# Recognition of a Streptomyces XRE regulator by an antibody Fv

The starting design was an antibody Fv set against a largely helical surface of an XRE family transcriptional regulator from Streptomyces.

Target sequence: MPPQDHPAWLRAERRALGDRIRERRMWRDLTQEKLAERAGVSRDTVQRIERGTNDPRYSDLARIARALDTPLAQLVG

Starting design: VH: QVQLVQSGAEVKKPGASVKVSCKASGYTFTAHTIHWVRQAPGQGLEWMGRIDPTDGGAKYAPRLQDRVTMTRDTSTSTVYMELSSLRSEDTAVYYCARLVLYDGILILVWGQGTTVTVSS VL: DVVMTQSPLSLPVTLGQPASISCKSSQSLVDDDGDTALNWFQQRPGQSPRRLIYKLSNRDSGVPDRFSGSGSGTDFTLKISRVEAEDVGVYYCMQSLQIKFTFGQGTRLEIK

Predicted complex (target, then binder):
């Protein structure tokens, strides 16, 4: 497995993804815990994705998008 | 550059309606919510509501929800705020503002404001 | 709703002197990440509001270092170390913990 690297463009992409997710969650008046419950993922998974600190799994993003009632394409850009 | 350009000043009589436009440019129009905030003379800023330009879904301040409607036109990248049954208390400068979350920070980009005067 | 309360509402200051504005929130503004979602805005006469401070104490780009923010989860302060003529206007604290952001009443800063 290649190491998780930190080139500036990749960190920027993860932060942008996390920002879009957090923005939509806030629009829905959801806590991270409630989004996680609705999506069937851990609260830590939501937090890490929103902060942009790791590469999210596609399945986690799909579950989150569904829970936000938002097309995944709008979250990933 | 990101810009929000609002329609011009309006003078209205009590009981009328006003519709203020806010044209967005310099970014992907459907990517971010637009908020409306008003400011009566000598008063502070009052949040009126927000609209998601993607689907037109809106939420309004409870005090105003019976009189305010927010809509958008994606073909012109424009958001509208309509306030009905106007009263003299509705005299204010009305601002649209784009809310963006960037690097965990909420950022507002404001329109220039639209003065609405309600007088008999 | 999160209520934001500012004091004083009117602040006459002698040019070159310091100014201090207080803001209190009805609940903690510490978010899920441990950051404090407290912002300060400046509104010069006839202009749209301009952000000065975000996340309690961070100055926005282009904001002079004479502006500083501090506080706790519910009590906040904006300080101007040396008031200049261009600082005339109304200052608002704003919570961004919720997407329905709310403002304090505003503090009108005037030069004596």
């Amino acid at each position: 497995m290649p190491p998780q690297d930190h080139p500036a463009w990749l960190r920027a992409e993860r932060r942008a993804l996390g920002d879009r997710i957090r923005e939509r969650r806030m629009w829905r008046d959801l806590t991270q815990e409630k989004l996680a419950e609705r999506a069937g993922v851990s609260r830590d998974t939501v937090q890490r994705i929103e902060r942009g600190t790791n590469d999210p799994r596609y399945s986690d993003l799909a579950r989150i998008a569904r829970a936000l009632d938002t097309p995944l394409a709008q979250l990933v850009g | 550059q990101v810009q929000l350009v609002q329609s011009g000043a309006e003078v209205k009589k009590p009981g009328a309606s006003v519709k203020v436009s806010c044209k967005a440019s310099g970014y992907t129009f459907t990517a971010h919510t637009i908020h409306w905030v008003r400011q009566a003379p000598g008063q502070g800023l009052e949040w009126m509501g927000r609209i998601d330009p993607t689907d037109g879904g809106a939420k309004y301040a409870p005090r105003l929800q019976d009189r305010v409607t927010m809509t958008r036109d994606t073909s012109t990248s424009t958001v509208y705020m309509e306030l009905s049954s106007l009263r003299s208390e509705d005299t204010a400068v009305y601002y649209c503002a784009r809310l963006v979350l960037y690097d965990g920070i909420l950022i507002l980009v404001w329109g220039q404001g639209t003065t609405v005067t309600v007088s008999s | 709703d999160v209520v934001m309360t500012q004091s004083p509402l009117s602040l006459p200051v002698t040019l070159g002197q310091p100014a201090s504005i207080s803001c209190k929130s009805s609940q903690s503004l510490v978010d899920d990440d441990g950051d404090t979602a407290l912002n300060w805005f400046q509104q010069r006469p006839g202009q749209s509001p301009r952000r000065l401070i975000y996340k309690l104490s961070n100055r926005d780009s282009g904001v002079p270092d004479r502006f500083s923010g501090s506080g706790s989860g519910t009590d906040f302060t904006l300080k101007i170390s040396r008031v200049e003529a261009e600082d005339v206007g109304v200052y608002y604290c704003m919570q961004s913990l919720q997407i329905k952001f709310t403002f304090g009443q505003g503090t009108r800063l005037e030069i004596k």

Numbering is sequential along each chain; antibody residues are labelled heavy or light, and unlabelled residues belong to the target. Heavy T33, heavy D52 and light I99 surrounded W27, while heavy L101 lay across D19, R22 and E23. Salt bridges joined heavy K59 to D29, heavy D103 to R15, light D32 to R25, and light D33 to R22 and R51.

All structures were predicted, and each effect was computed by comparing them rather than measured. Every step was judged against the reference, the best design up to that point.

## 1. Heavy D52Y, L101Y and Y102I

The predicted effect of heavy D52Y, L101Y and Y102I was an improvement in binding. In CDR-H2, heavy Y52 kept the contact with W27 and added a hydrogen bond to R24. In CDR-H3, heavy Y101 reached M26 but gave up a backbone hydrogen bond to E23, while heavy position 102 still only grazed D19. The larger rings plausibly covered more surface, although no mutation was isolated. This variant became the reference.

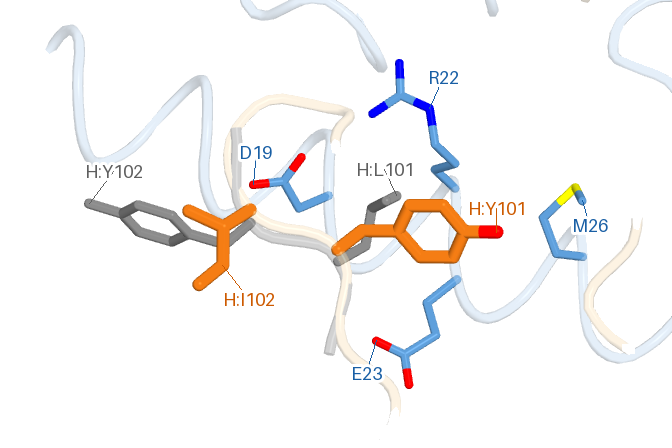
Heavy L101Y and Y102I beside D19, R22, E23 and M26, with old side chains gray, new ones orange and target residues blue. In every panel, a dashed line is a polar contact in that particular model; the text follows the consensus of the predictions, so the two can differ.

## 2. Heavy Y52D and Y101L, light I99T

Heavy Y52D and Y101L with light I99T were expected to weaken binding. Heavy D52 formed salt bridges with R24 and R28, but heavy L101 lost M26, and light T99 in CDR-L3 lost W27. The new ion pairs apparently could not repay the lost packing.

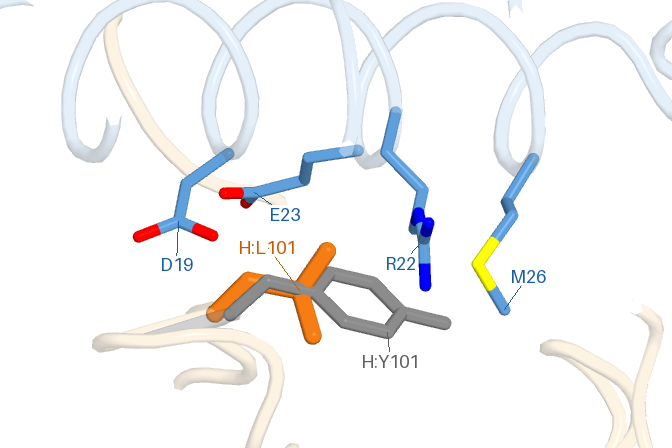
Heavy Y101L beside D19, R22, E23 and M26.

## 3. Heavy A31F, T54G and I102Y

For heavy A31F, T54G and I102Y, modelled binding was higher. Heavy A31 in CDR-H1 had only brushed E23 and W27, whereas phenylalanine rested against R20, Q74 and G77. Heavy positions 54 and 102 remained marginal. Hydrogen bonds also appeared from heavy Y52 and the heavy T30 backbone to Q74, and from heavy T33 to E23. The wider footprint may explain the gain, and all three mutations were carried forward.

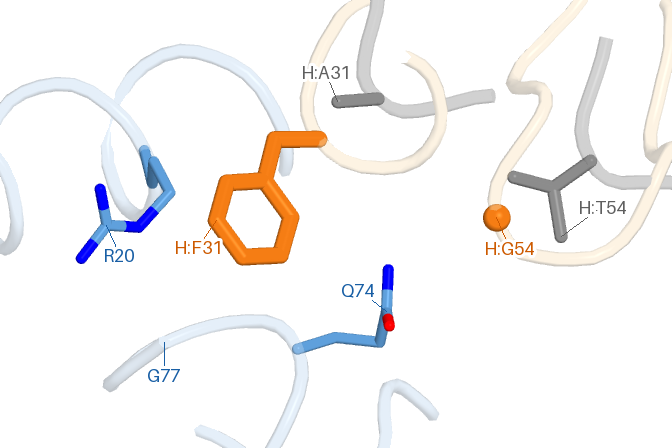
Heavy A31F and T54G with R20, Q74 and G77.

## 4. Heavy R50E, light D32S

Predicted affinity decreased following heavy R50E and light D32S. The charge reversal in CDR-H2 removed a salt bridge to D29 and a hydrogen bond to the W27 backbone. In CDR-L1, serine hydrogen-bonded to Q32 but lost the pairing with R25. Either break in charge complementarity could have been responsible.

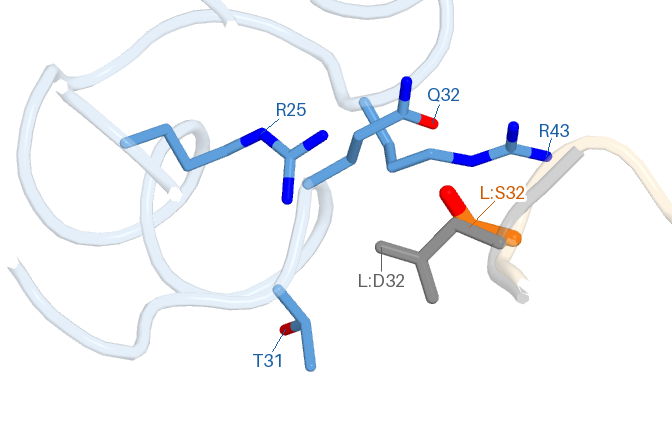
Light D32S with R25, T31, Q32 and R43.

## 5. Heavy Y52D

Heavy Y52D alone greatly weakened computed binding. Tyrosine had lain against R24 and W27 and hydrogen-bonded to Q74. Aspartate still touched W27 and formed a salt bridge with R24, but lost the bond to Q74. Aromatic surface and reach seemed to matter more here than charge.

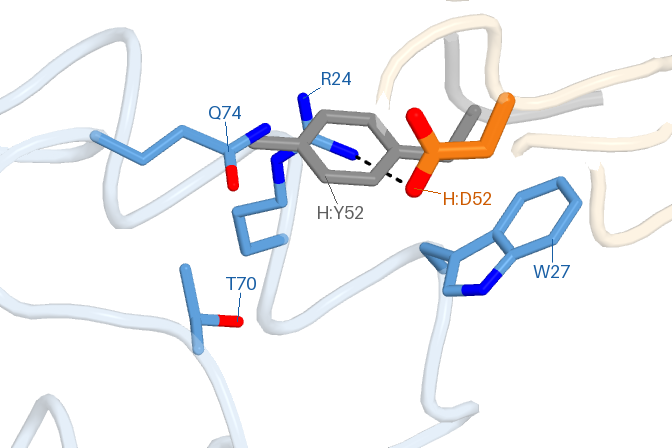
Heavy Y52D among R24, W27, T70 and Q74.

## 6. Heavy A58V and L99V

Judged against the reference, heavy A58V and L99V brought a predicted improvement in binding. Heavy position 58 in CDR-H2 only skirted W27, and heavy position 99 in CDR-H3 only skirted E23, both before and after. The contacts did not explain the gain. Both valines entered the reference.

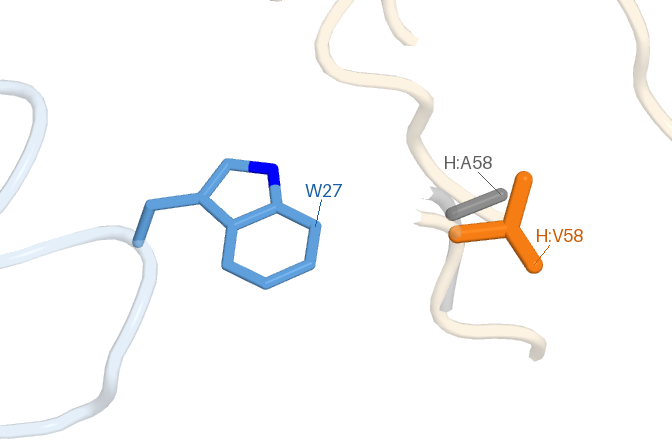
Heavy A58V near W27.

## 7. Heavy Y101N and D103E, light D33S

The expectation for heavy Y101N and D103E with light D33S was much weaker binding. Heavy N101 bonded to R22 and E23 but lacked the ring's broad packing. Light S33 in CDR-L1 surrendered the salt bridges to R22 and R51 and a hydrogen bond to Q47, and heavy T33 and G104 lost hydrogen bonds too. Heavy E103 gained a salt bridge to R15, apparently too little to compensate.

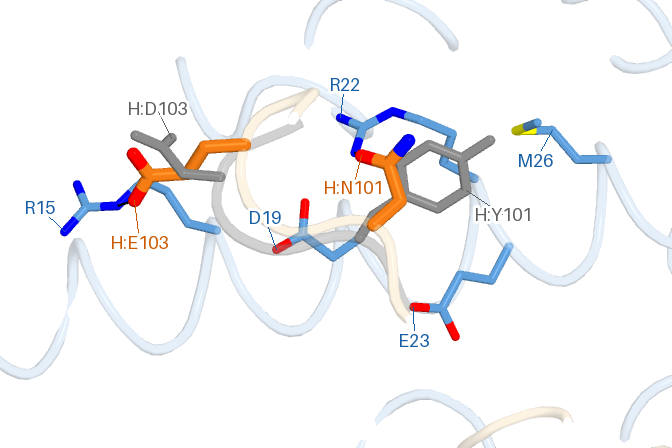
Heavy Y101N and D103E with R15, D19, R22, E23 and M26.

## 8. Heavy G54N, light L97F

For heavy G54N with light L97F, predicted binding was far lower. The original residues, in CDR-H2 and CDR-L3, had made only glancing contact with Q74 and M26, respectively. The variant could not be placed reliably on the target, so crowding by the larger side chains remained a conjecture.

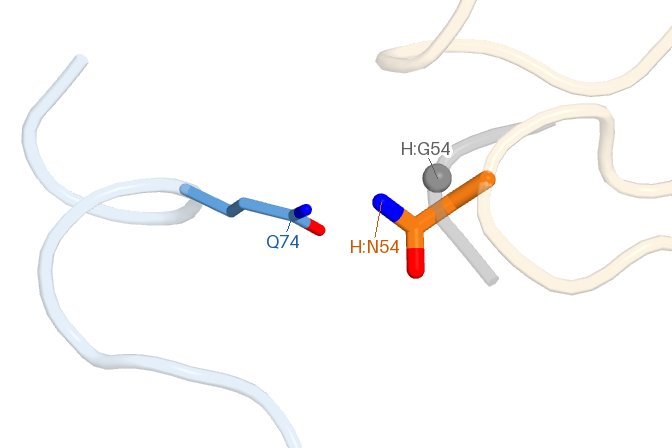
Heavy G54N near Q74.

## 9. Heavy G54N and Y101F, light S96K

Modelled affinity fell sharply following heavy G54N and Y101F with light S96K. Heavy F101 kept the tyrosine's partners, while heavy N54 and light K96 in CDR-L3 stayed peripheral. Elsewhere, heavy T30 and F31 lost Q74, and heavy F31 also lost R20, although heavy Y52 gained a hydrogen bond to R24 and light I99 met D29. A loosened CDR-H1 may have contributed, but no single mutation could be blamed.

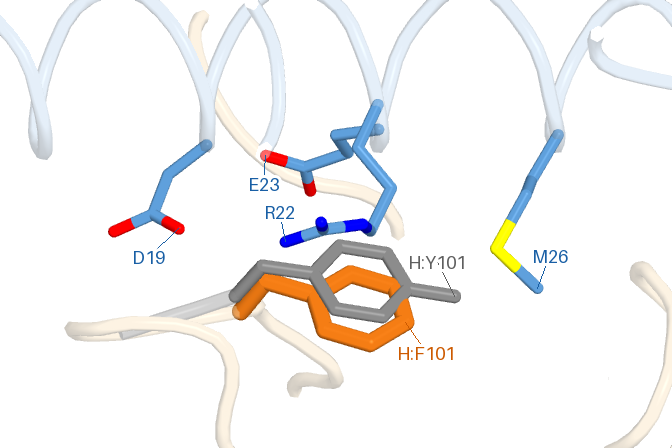
Heavy Y101F beside D19, R22, E23 and M26.

## 10. Heavy Y52I, G54K and G104P

Heavy Y52I, G54K and G104P severely weakened predicted binding, and no dependable arrangement of the complex emerged. In the reference, heavy Y52 had engaged R24, W27 and Q74, heavy G54 had grazed Q74, and the heavy G104 backbone in CDR-H3 had bonded to D19. Proline lacks an amide hydrogen and restricts the backbone, which may have compounded the loss of the aromatic ring.

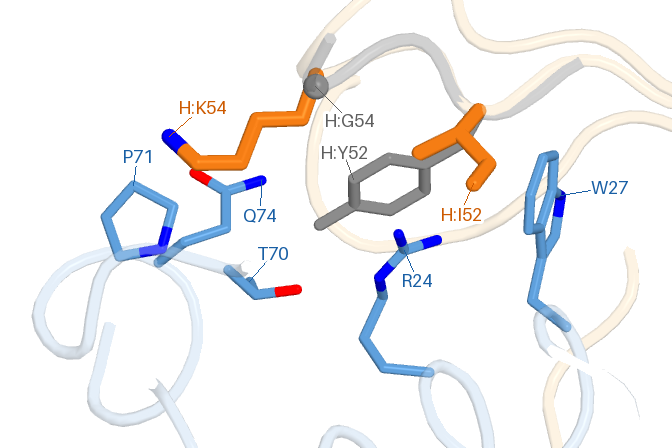
Heavy Y52I and G54K, laid onto the earlier design's pose, with R24, W27, T70, P71 and Q74.

## 11. Heavy Y101L

The computed effect of heavy Y101L was a reduction in binding. Leucine retained D19, R22 and E23 and added a backbone hydrogen bond to E23, but fell short of M26, and heavy T33 lost its bonds to E23. Tyrosine probably spanned this stretch of helix more completely.

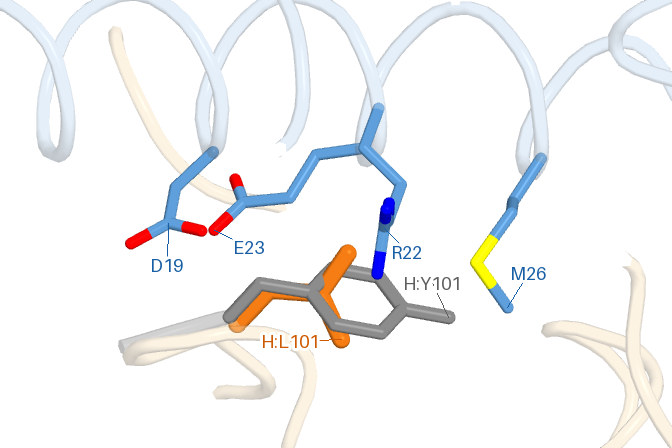
Heavy Y101L against D19, R22, E23 and M26.

## 12. Heavy Y52D and V100E, light Q98E

Heavy Y52D and V100E with light Q98E were expected to weaken binding greatly. Heavy V100 in CDR-H3 and light Q98 in CDR-L3 had scarcely met E23 and M26, respectively, and the variant's placement was too uncertain to read new contacts. Heavy Y52D had been costly alone, so the role of the glutamates remained unresolved.

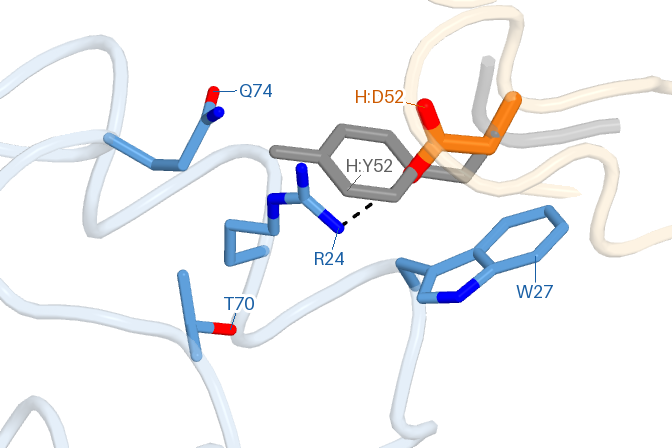
Heavy Y52D with R24, W27, T70 and Q74.

## 13. Heavy Y52F

For heavy Y52F, modelled binding was lower. Phenylalanine preserved the packing against R24 and W27 and touched Q74, but could not hydrogen-bond to it. This suggested that the tyrosine hydroxyl contributed alongside the ring.

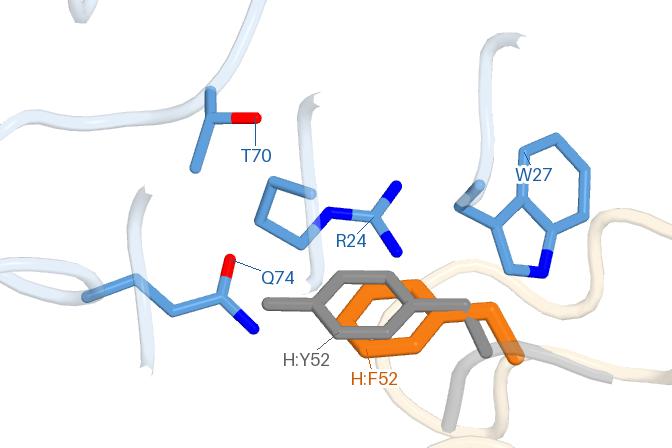
Heavy Y52F among R24, W27, T70 and Q74.

## 14. Light D32N

Relative to the reference, predicted affinity decreased after light D32N. Asparagine stayed against Q32 but lost the salt bridge to R25 and a backbone hydrogen bond to Q47, while heavy D103 ceased packing against R15. Because asparagine is close to aspartate in size, the missing charge was the likeliest cause.

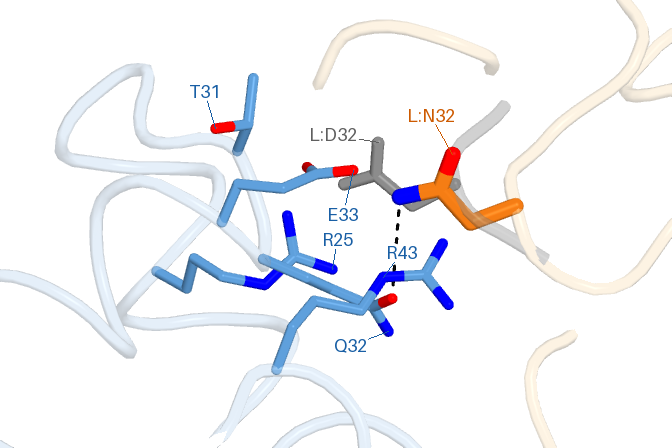
Light D32N with R25, T31, Q32, E33 and R43.

## 15. Heavy F31I, Y52D and Y101L

Heavy F31I, Y52D and Y101L greatly weakened computed binding. They removed an aromatic ring from each heavy CDR, rings that had together covered much of the surface from D19 to W27, along with Q74 and G77. No trustworthy complex resulted, but the decline agreed with those of heavy Y52D and Y101L alone.

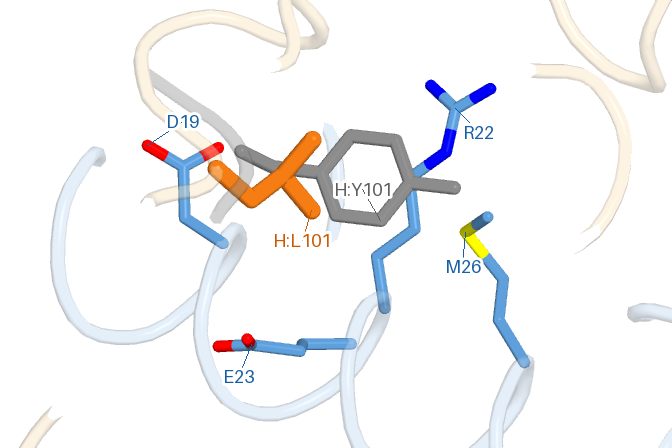
Heavy Y101L with D19, R22, E23 and M26.

## 16. Heavy V99A

The predicted effect of heavy V99A on binding was about neutral. Alanine, like valine, made only fringe contact with E23, suggesting that either small side chain could serve. The reference kept valine.

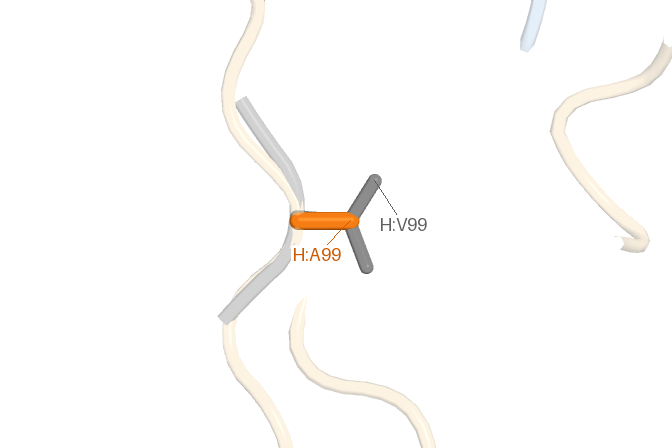
Heavy V99A, with no target residue close enough to be drawn.

## 17. Light I99F

Light I99F was expected to strengthen binding. Phenylalanine kept the isoleucine's contacts with M26 and W27 and extended to E23, although heavy F31 lost R20. The broader ring plausibly covered this helical face better, consistent with the reduced contact made by threonine in step 2. The mutation was retained.

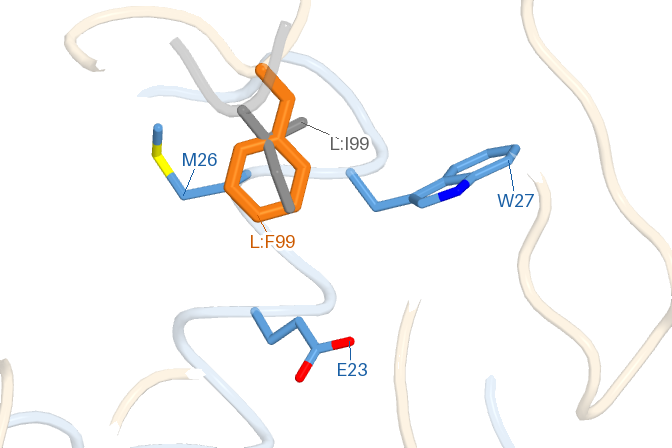
Light I99F against E23, M26 and W27.

## The resulting design and the target's preferences

The variant from step 17 was the best overall, with far better predicted binding than the start and a confidently modelled interface. It carried heavy A31F, D52Y, T54G, A58V, L99V and L101Y, together with light I99F.

Final design: VH: QVQLVQSGAEVKKPGASVKVSCKASGYTFTFHTIHWVRQAPGQGLEWMGRIYPGDGGVKYAPRLQDRVTMTRDTSTSTVYMELSSLRSEDTAVYYCARVVYYDGILILVWGQGTTVTVSS VL: DVVMTQSPLSLPVTLGQPASISCKSSQSLVDDDGDTALNWFQQRPGQSPRRLIYKLSNRDSGVPDRFSGSGSGTDFTLKISRVEAEDVGVYYCMQSLQFKFTFGQGTRLEIK

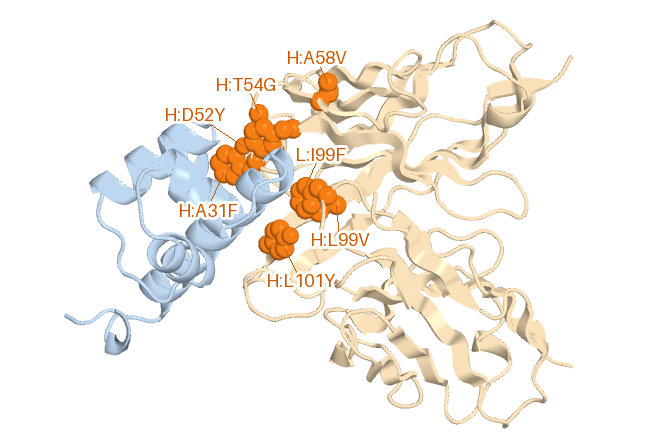
The whole final complex, with the target pale blue, the binder pale orange and side chains that differ from the start as orange spheres.

The predictions favored aromatic side chains over the helix from D19 to W27: tyrosine at heavy 52, with its hydroxyl reaching Q74, tyrosine at heavy 101 and phenylalanine at light 99. Single mutations supported each choice. Heavy F31 against Q74 and G77, and the peripheral heavy G54, V58 and V99, were favored only as parts of combinations.

Around this core, the predictions favored complementary charges, most clearly light D32 facing R25. Light D33 facing R22 and R51, heavy R50 and K59 facing D29, and heavy D103 facing R15 rested on combined mutations or modelled contacts alone. The changes to avoid were shrinking the central rings, even in exchange for a salt bridge, and neutralizing or reversing the flanking charges. Every variant that replaced heavy G54 also fared far worse, although that position was never changed on its own.